# A minibinder against a TetR family transcriptional regulator

The target was a TetR family transcriptional regulator from Pseudomonadota.

Target sequence: MVDAAQRLIQQYGYNGFSYEDIAREIDIRKPSIYHHFRTKADLVHTIVQRYGDRFATLLRAIDETGEDAPARLARYGELFAATYQQDRRLCVCGILGAEAAAMSPEVALEVRDFFQMNLDWLSKTILEGERAGLLRVRGSAEAQAYGLLSALEGAMMVGRGFGSDHSPALAGTTYVSNMLA

Starting binder: SSDDDDDKEVIEAIMRELEEIQRQLEEDDDDDDDDDDDIDALMETLMRLIRDKDIGTRIIPILFRAMIPMFIAPDNGDIIDSLLDALRRIRQ

Structure prediction before any mutation:
Amino acid sequence: MVDAAQRLIQQYGYNGFSYEDIAREIDIRKPSIYHHFRTKADLVHTIVQRYGDRFATLLRAIDETGEDAPARLARYGELFAATYQQDRRLCVCGILGAEAAAMSPEVALEVRDFFQMNLDWLSKTILEGERAGLLRVRGSAEAQAYGLLSALEGAMMVGRGFGSDHSPALAGTTYVSNMLA
Amino acid sequence: SSDDDDDKEVIEAIMRELEEIQRQLEEDDDDDDDDDDDIDALMETLMRLIRDKDIGTRIIPILFRAMIPMFIAPDNGDIIDSLLDALRRIRQ
Repeated sequence: MVDAAQRLIQQYGYNGFSYEDIAREIDIRKPSIYHHFRTKADLVHTIVQRYGDRFATLLRAIDETGEDAPARLARYGELFAATYQQDRRLCVCGILGAEAAAMSPEVALEVRDFFQMNLDWLSKTILEGERAGLLRVRGSAEAQAYGLLSALEGAMMVGRGFGSDHSPALAGTTYVSNMLA
Repeated sequence: SSDDDDDKEVIEAIMRELEEIQRQLEEDDDDDDDDDDDIDALMETLMRLIRDKDIGTRIIPILFRAMIPMFIAPDNGDIIDSLLDALRRIRQ
């Protein structure tokens, strides 16, 4: 049931789904959902925690490839491009961030922690590329990390509205290419 | 080419590991099938394969491409079956 709820968030946002939608999708009764998750906020909190943990595992996998910083940044962009390829799904934390006023304090904190984790990973990776002479960093590594993350999240939104299937891939490739030394 | 044949052999090895995990989870008796336990076992296996130097550099794009939808854009269904299907498509 968590997978179904996550898909509904990635398509429709926090306010775009109900327990009835989940029950219909996975052919169960609503009381079964309430047995596990008494409130929608509890369900969404679980989804954001799992999403963050899985995203962190993928970031660790990128680091363990042994690839250089430009290649690792390209892998990072693939996280967003591959998500978008699944029926133009948005990032869980991107779409929930856009709905910040609807989120409980616990969910809002998890979304903030997700973005902080990503910015820290990106900043570290960009600095490594600069130290290796592979990247030219204009401004600060933190500003470039924020720019790349913003470009990827924004490309998903723009791509969905524009009807492009490749928008995050193009944004990611372009941003990394512009940092190459 | 021989590079394509090597990639197919690596994909088949990964599929055998996933099928073994699936069989072991089916031997788990009447404790309900746990999607989270399947995902934990899968993640542990994939991280181990990535750390293996002999296969890491050539199969990393394959593993990474197969992993992303399952972890951060999952569909309803058996996670291991979905990964096996994705790897079959990549193999072809």

All structures and outcomes here were predicted by computation, and none was measured in an experiment.

## Helix 3 and its flanks

The first mutant changed binder I to L at position 68, in helix 3, and N to S at position 76, in helix 4. I68 had rested against target E78, L79 and A82, while N76 had touched target I26 and hydrogen-bonded to E25 and the A4 backbone. The predicted affinity trailed far behind that of the template, meaning the best design so far, here the starting one. No reliable binding pose emerged, so neither change could be singled out.

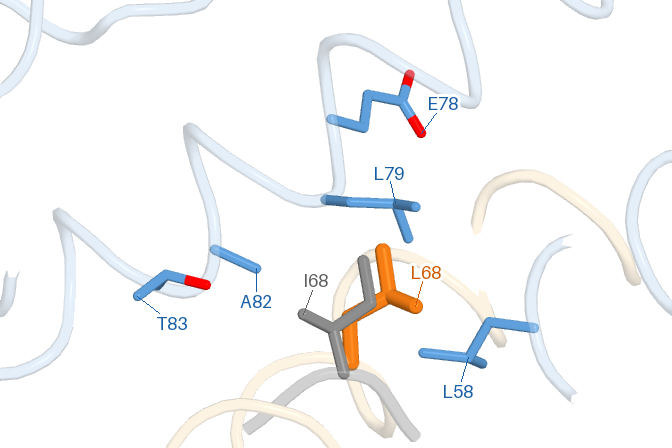
I to L at binder position 68, with the old side chain gray, the new one orange, and target residues including E78, L79 and A82 blue. Dashes in these pictures mark polar contacts in a single prediction; a bond that most other predictions lack is treated as absent in the text.

Next came E to L at position 44, which had no steady target contact, and P to L at position 61, which had touched target R75. This mutant's computed affinity rose above the template's, and both changes were carried forward. L44 still had no steady partner, but L61 reached target E67 as well as R75. The pose shifted, and binder D40 gained a salt bridge to target R54. Replacing proline may have regularized helix 3 while adding nonpolar surface, though the two changes were never separated.

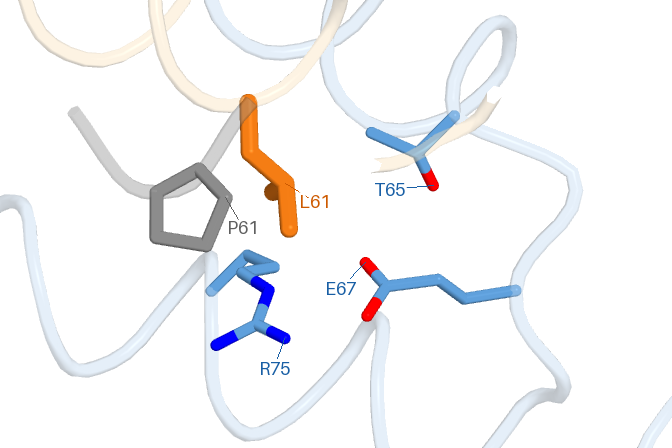
P to L at position 61, beside target T65, E67 and R75.

D to N at position 36 neutralized a helix 2 side chain that had formed salt bridges with target R50 and R54 while lying near target D3. It left the modelled hold about as it was, and the template stood. N36 hydrogen-bonded to both arginines, in the case of R54 through backbone. Lost attraction and relieved repulsion may have cancelled.

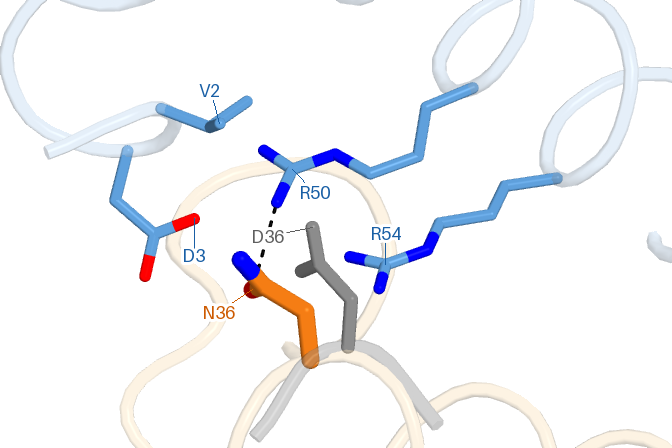
D to N at position 36, with target D3, R50 and R54.

## The nonpolar patch around target L58 and its rim

Another mutant changed I to M at both positions 39 and 72. I39 had leaned on target R54, and I72 on target A82, T83 and Q86, with a backbone hydrogen bond to R89. I read the prediction as a loss for binding. M39 only grazed R54, while M72 moved onto target Y51, R54, F55 and L58, near where the starting isoleucine had sat. The salt bridge from binder D40 disappeared. Flexible methionines may have anchored the shifted pose less well.

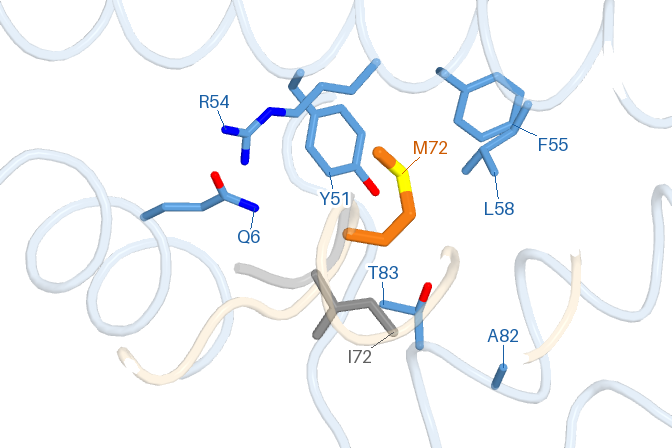
I to M at position 72, among target Y51, F55, L58 and T83.

M to L at position 67 altered a residue that only brushed target T57, L58 and A61. The expected affinity fell far short of the template's. L67 kept a faint contact with L58, and binder D40 and M43 both lost target R54. The local contacts hardly explained so large an effect; perhaps the branched side chain disturbed how helices 2 and 3 fitted together.

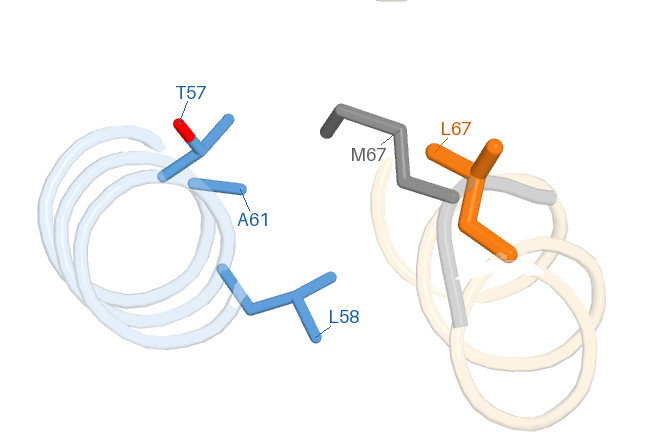
M to L at position 67, facing target T57, L58 and A61.

D to Y at position 35 replaced a helix 2 residue with no lasting target contact. The mutant's predicted affinity sank below the template's. Y35 skimmed target D3, binder D36 lost its packing against target R50, and binder I72 slid toward target Y51. The ring apparently found little to cover on this charged rim and unsettled the pose.

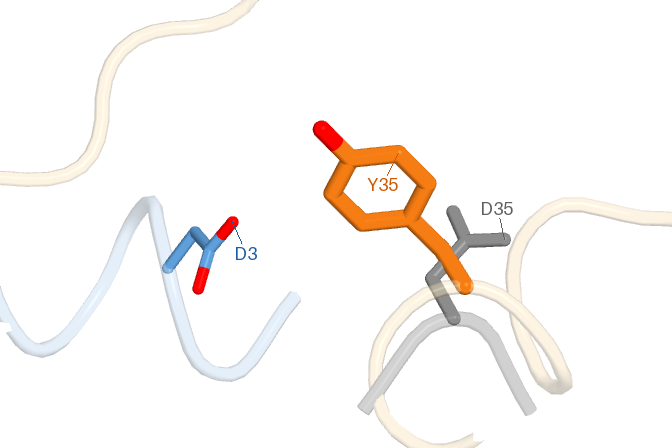
D to Y at position 35, near target D3.

## The helix end around target E64 and T65

I to R at position 60 put a charge where isoleucine had lain against target E64 and T65. This left the modelled grip tighter, and the mutant became the template. Binder R60 lay against T65, and binder M67 settled onto target A61. Arginine plausibly suited the acidic surroundings of target E64 and E67, although no salt bridge appeared.

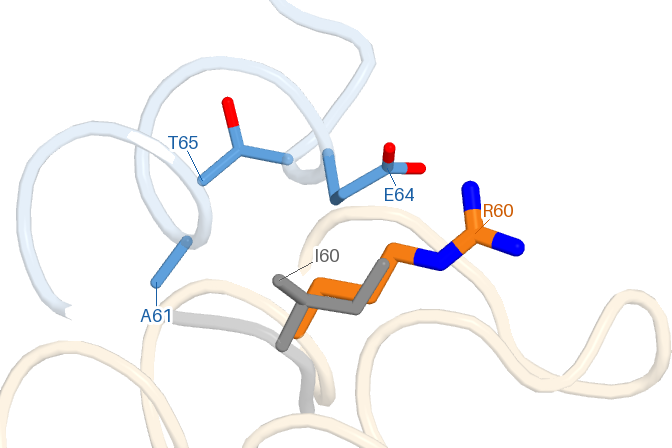
I to R at position 60, with target A61, E64 and T65.

L to F at position 61 was then paired with M to K at position 67. L61 had contacted target T65 and E67, and M67 target L58 and A61. To my eye, the prediction was a heavy loss for binding. The binder could no longer be placed with confidence. A charge against nonpolar surface or an oversized ring could each have been responsible.

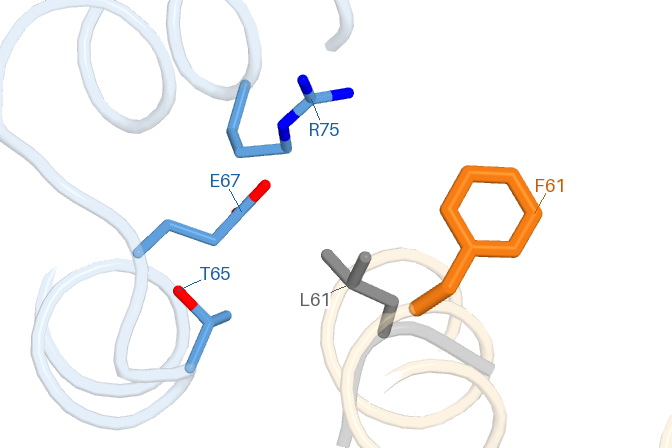
L to F at position 61, laid onto the earlier design's pose beside target T65, E67 and R75.

D to A at position 30 trimmed a loop residue with no steady partner on the target. The computed affinity roughly equalled the template's, and the change was not kept. A30 likewise found no partner, which probably explained the indifference, though binder T57 picked up target E67.

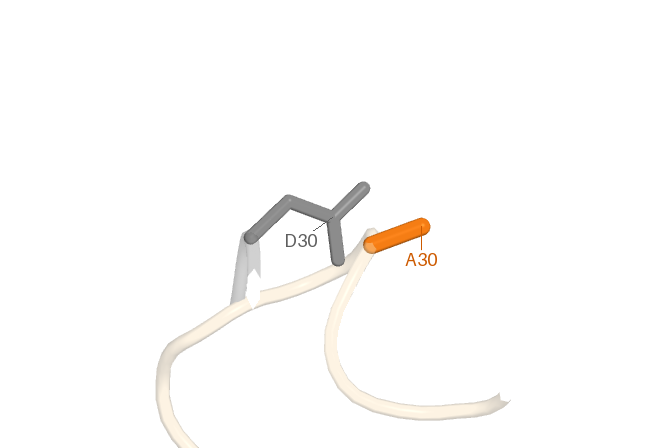
D to A at position 30, with no target residue close enough to draw.

In helix 2, M to L at position 47 came with I to M at position 50. M47 had covered target R60, A61 and E64, whereas I50 had reached only E64. The mutant's predicted affinity climbed above the template's, and both changes were kept. L47 preserved the old contacts, and M50 extended to target A61 and T65. Binder R60 gained a hydrogen bond to the target E64 backbone, and binder M43 and F64 added target L58 and T65, respectively. Together the changes seemed to seat both helices more snugly.

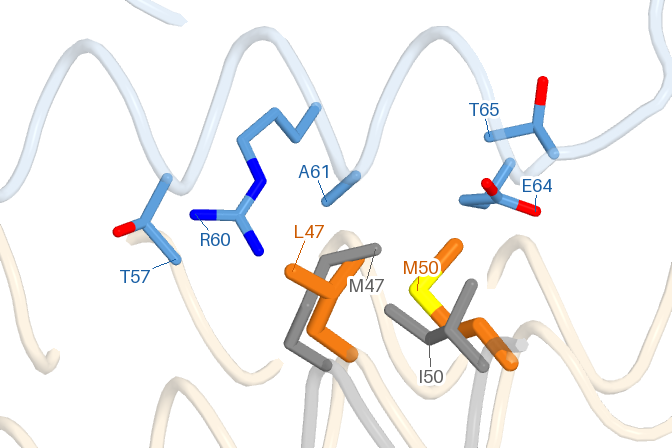
M to L at position 47 and I to M at position 50, against target R60, A61, E64 and T65.

## The packed face and its charged edges

I to L at position 72 moved the branch point of a side chain resting on target A82, T83 and Q86. It left the modelled hold far looser than the template's. L72 switched to target Y51, F55, L58 and L79, with backbone hydrogen bonds to Q6 and Q10, and binder D36 lost its salt bridge to target R50. As with methionine here, the contacts resembled those of the starting design, suggesting that isoleucine's shape helped maintain the shifted pose.

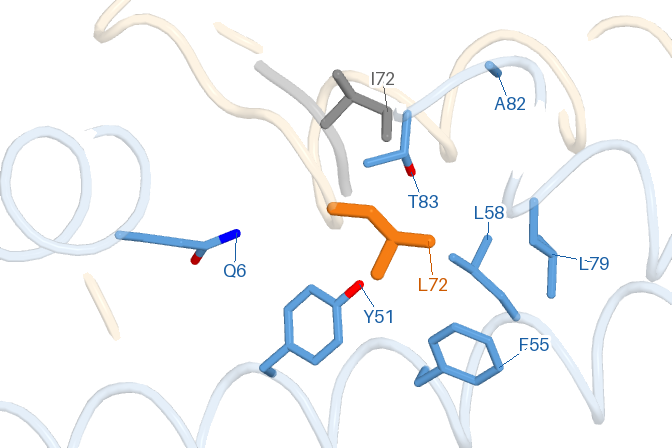
I to L at position 72, among target Y51, F55, L58, L79 and T83.

E to R at position 9 was combined with D to N at position 36. E9, in helix 1, had no regular target contact, while D36 had paired with target R50 and R54. I took the prediction as a non-event for binding, and the template stayed. R9 engaged nothing steadily and N36 only grazed R54, suggesting that those salt bridges brought little net benefit.

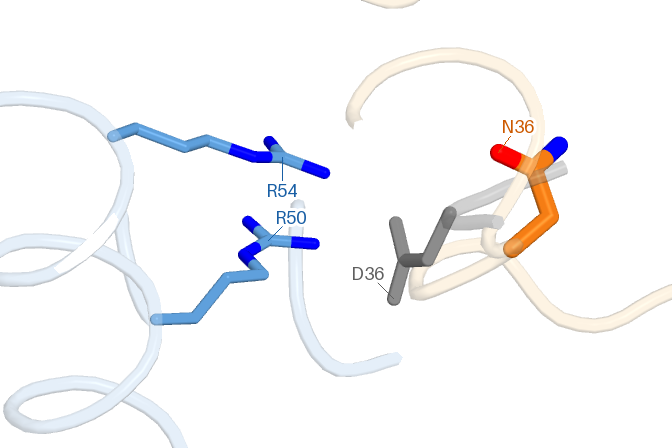
D to N at position 36, beside target R50 and R54.

R to E at position 51 reversed the charge of a residue lying against target E64. The expected affinity about matched the template's, so arginine remained. E51 formed a salt bridge with target R60 but sat close to the acidic E64, probably trading attraction against repulsion.

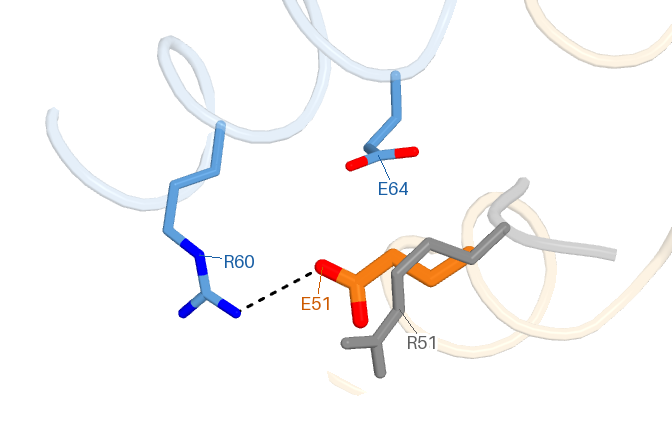
R to E at position 51, with target R60 and E64.

L to A at position 47 accompanied M to F at position 67. L47 had spanned target R60, A61 and E64, and M67 had touched A61. This mutant's computed affinity dropped far below the template's. A47 lost steady contact, F67 barely reached target L58, and binder D36 lost its bonds to target R54. A gap at one position, excess bulk at the other, or both may have displaced the helices.

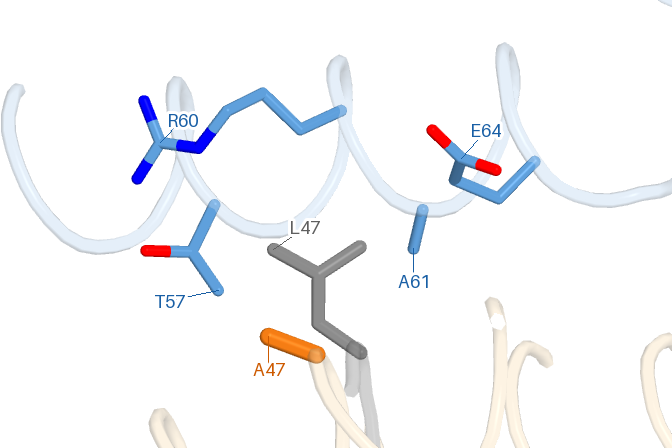
L to A at position 47, opposite target T57, R60, A61 and E64.

D to A at position 30 was also tried with D to N at position 36. Of the two aspartates, only D36 had steadily engaged the target, bridging to R50 and R54 near D3. The pair left the predicted hold essentially as it was, and neither change was adopted. A30 had no steady contact, while N36 touched target R50 and kept a backbone hydrogen bond with R54, consistent with each change having been neutral alone.

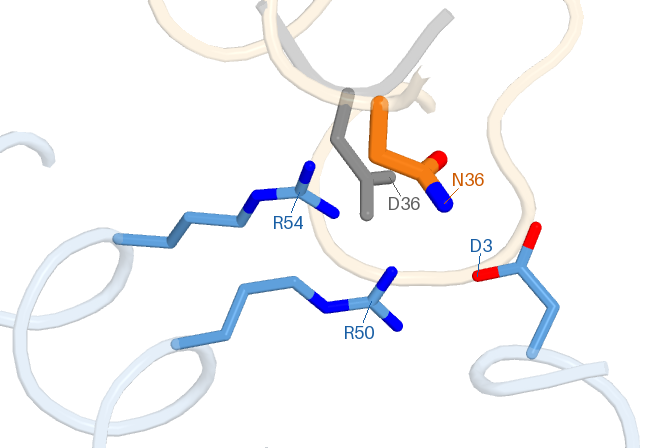
D to N at position 36, near target D3, R50 and R54.

## The whole interface

The best design carried E to L at position 44, M to L at 47, I to M at 50, I to R at 60 and P to L at 61. It was predicted to bind far better than the starting design, with a confidently modelled interface.

Final binder: SSDDDDDKEVIEAIMRELEEIQRQLEEDDDDDDDDDDDIDALMLTLLRLMRDKDIGTRIRLILFRAMIPMFIAPDNGDIIDSLLDALRRIRQ

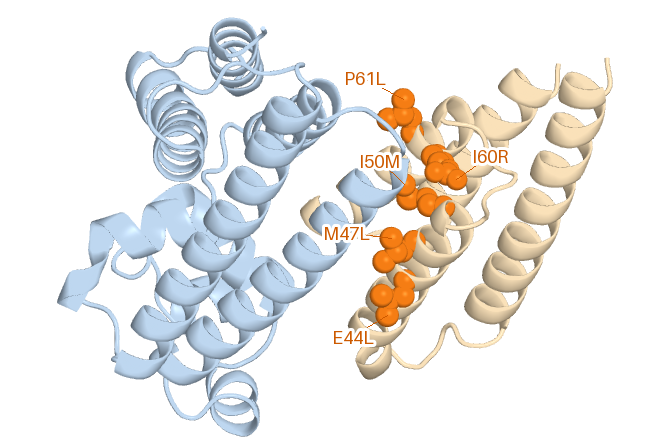
The final complex, with the target pale blue, the binder pale orange and side chains that differ from the start as orange spheres.

The predictions favored two binder helices laying nonpolar side chains across target L58, A61 and L79. On helix 3, F64 and F71 made broad contacts, though neither was varied, supported by M67, I68 and I72. On helix 2, M43 and the pairing of L47 with M50 covered the neighboring surface. Near target E64 to E67, the favored residues were arginine at binder position 60 and leucine at 61, the latter introduced together with L44. Binder D36 and D40 met the target's arginines at the rim, but charge at 36 and 51 was negotiable, and the changes at 9 and 30 mattered little.

The predictions argued against leucine at 67 or 72 and tyrosine at 35, each tested alone. Every mutant that replaced M67 or I72 fared worse, while the evidence against M39, A47, F61, L68 and S76 came only from pairs. On the packed face, side-chain shape appeared to matter enough that even a conservative nonpolar swap could cost much of the predicted affinity.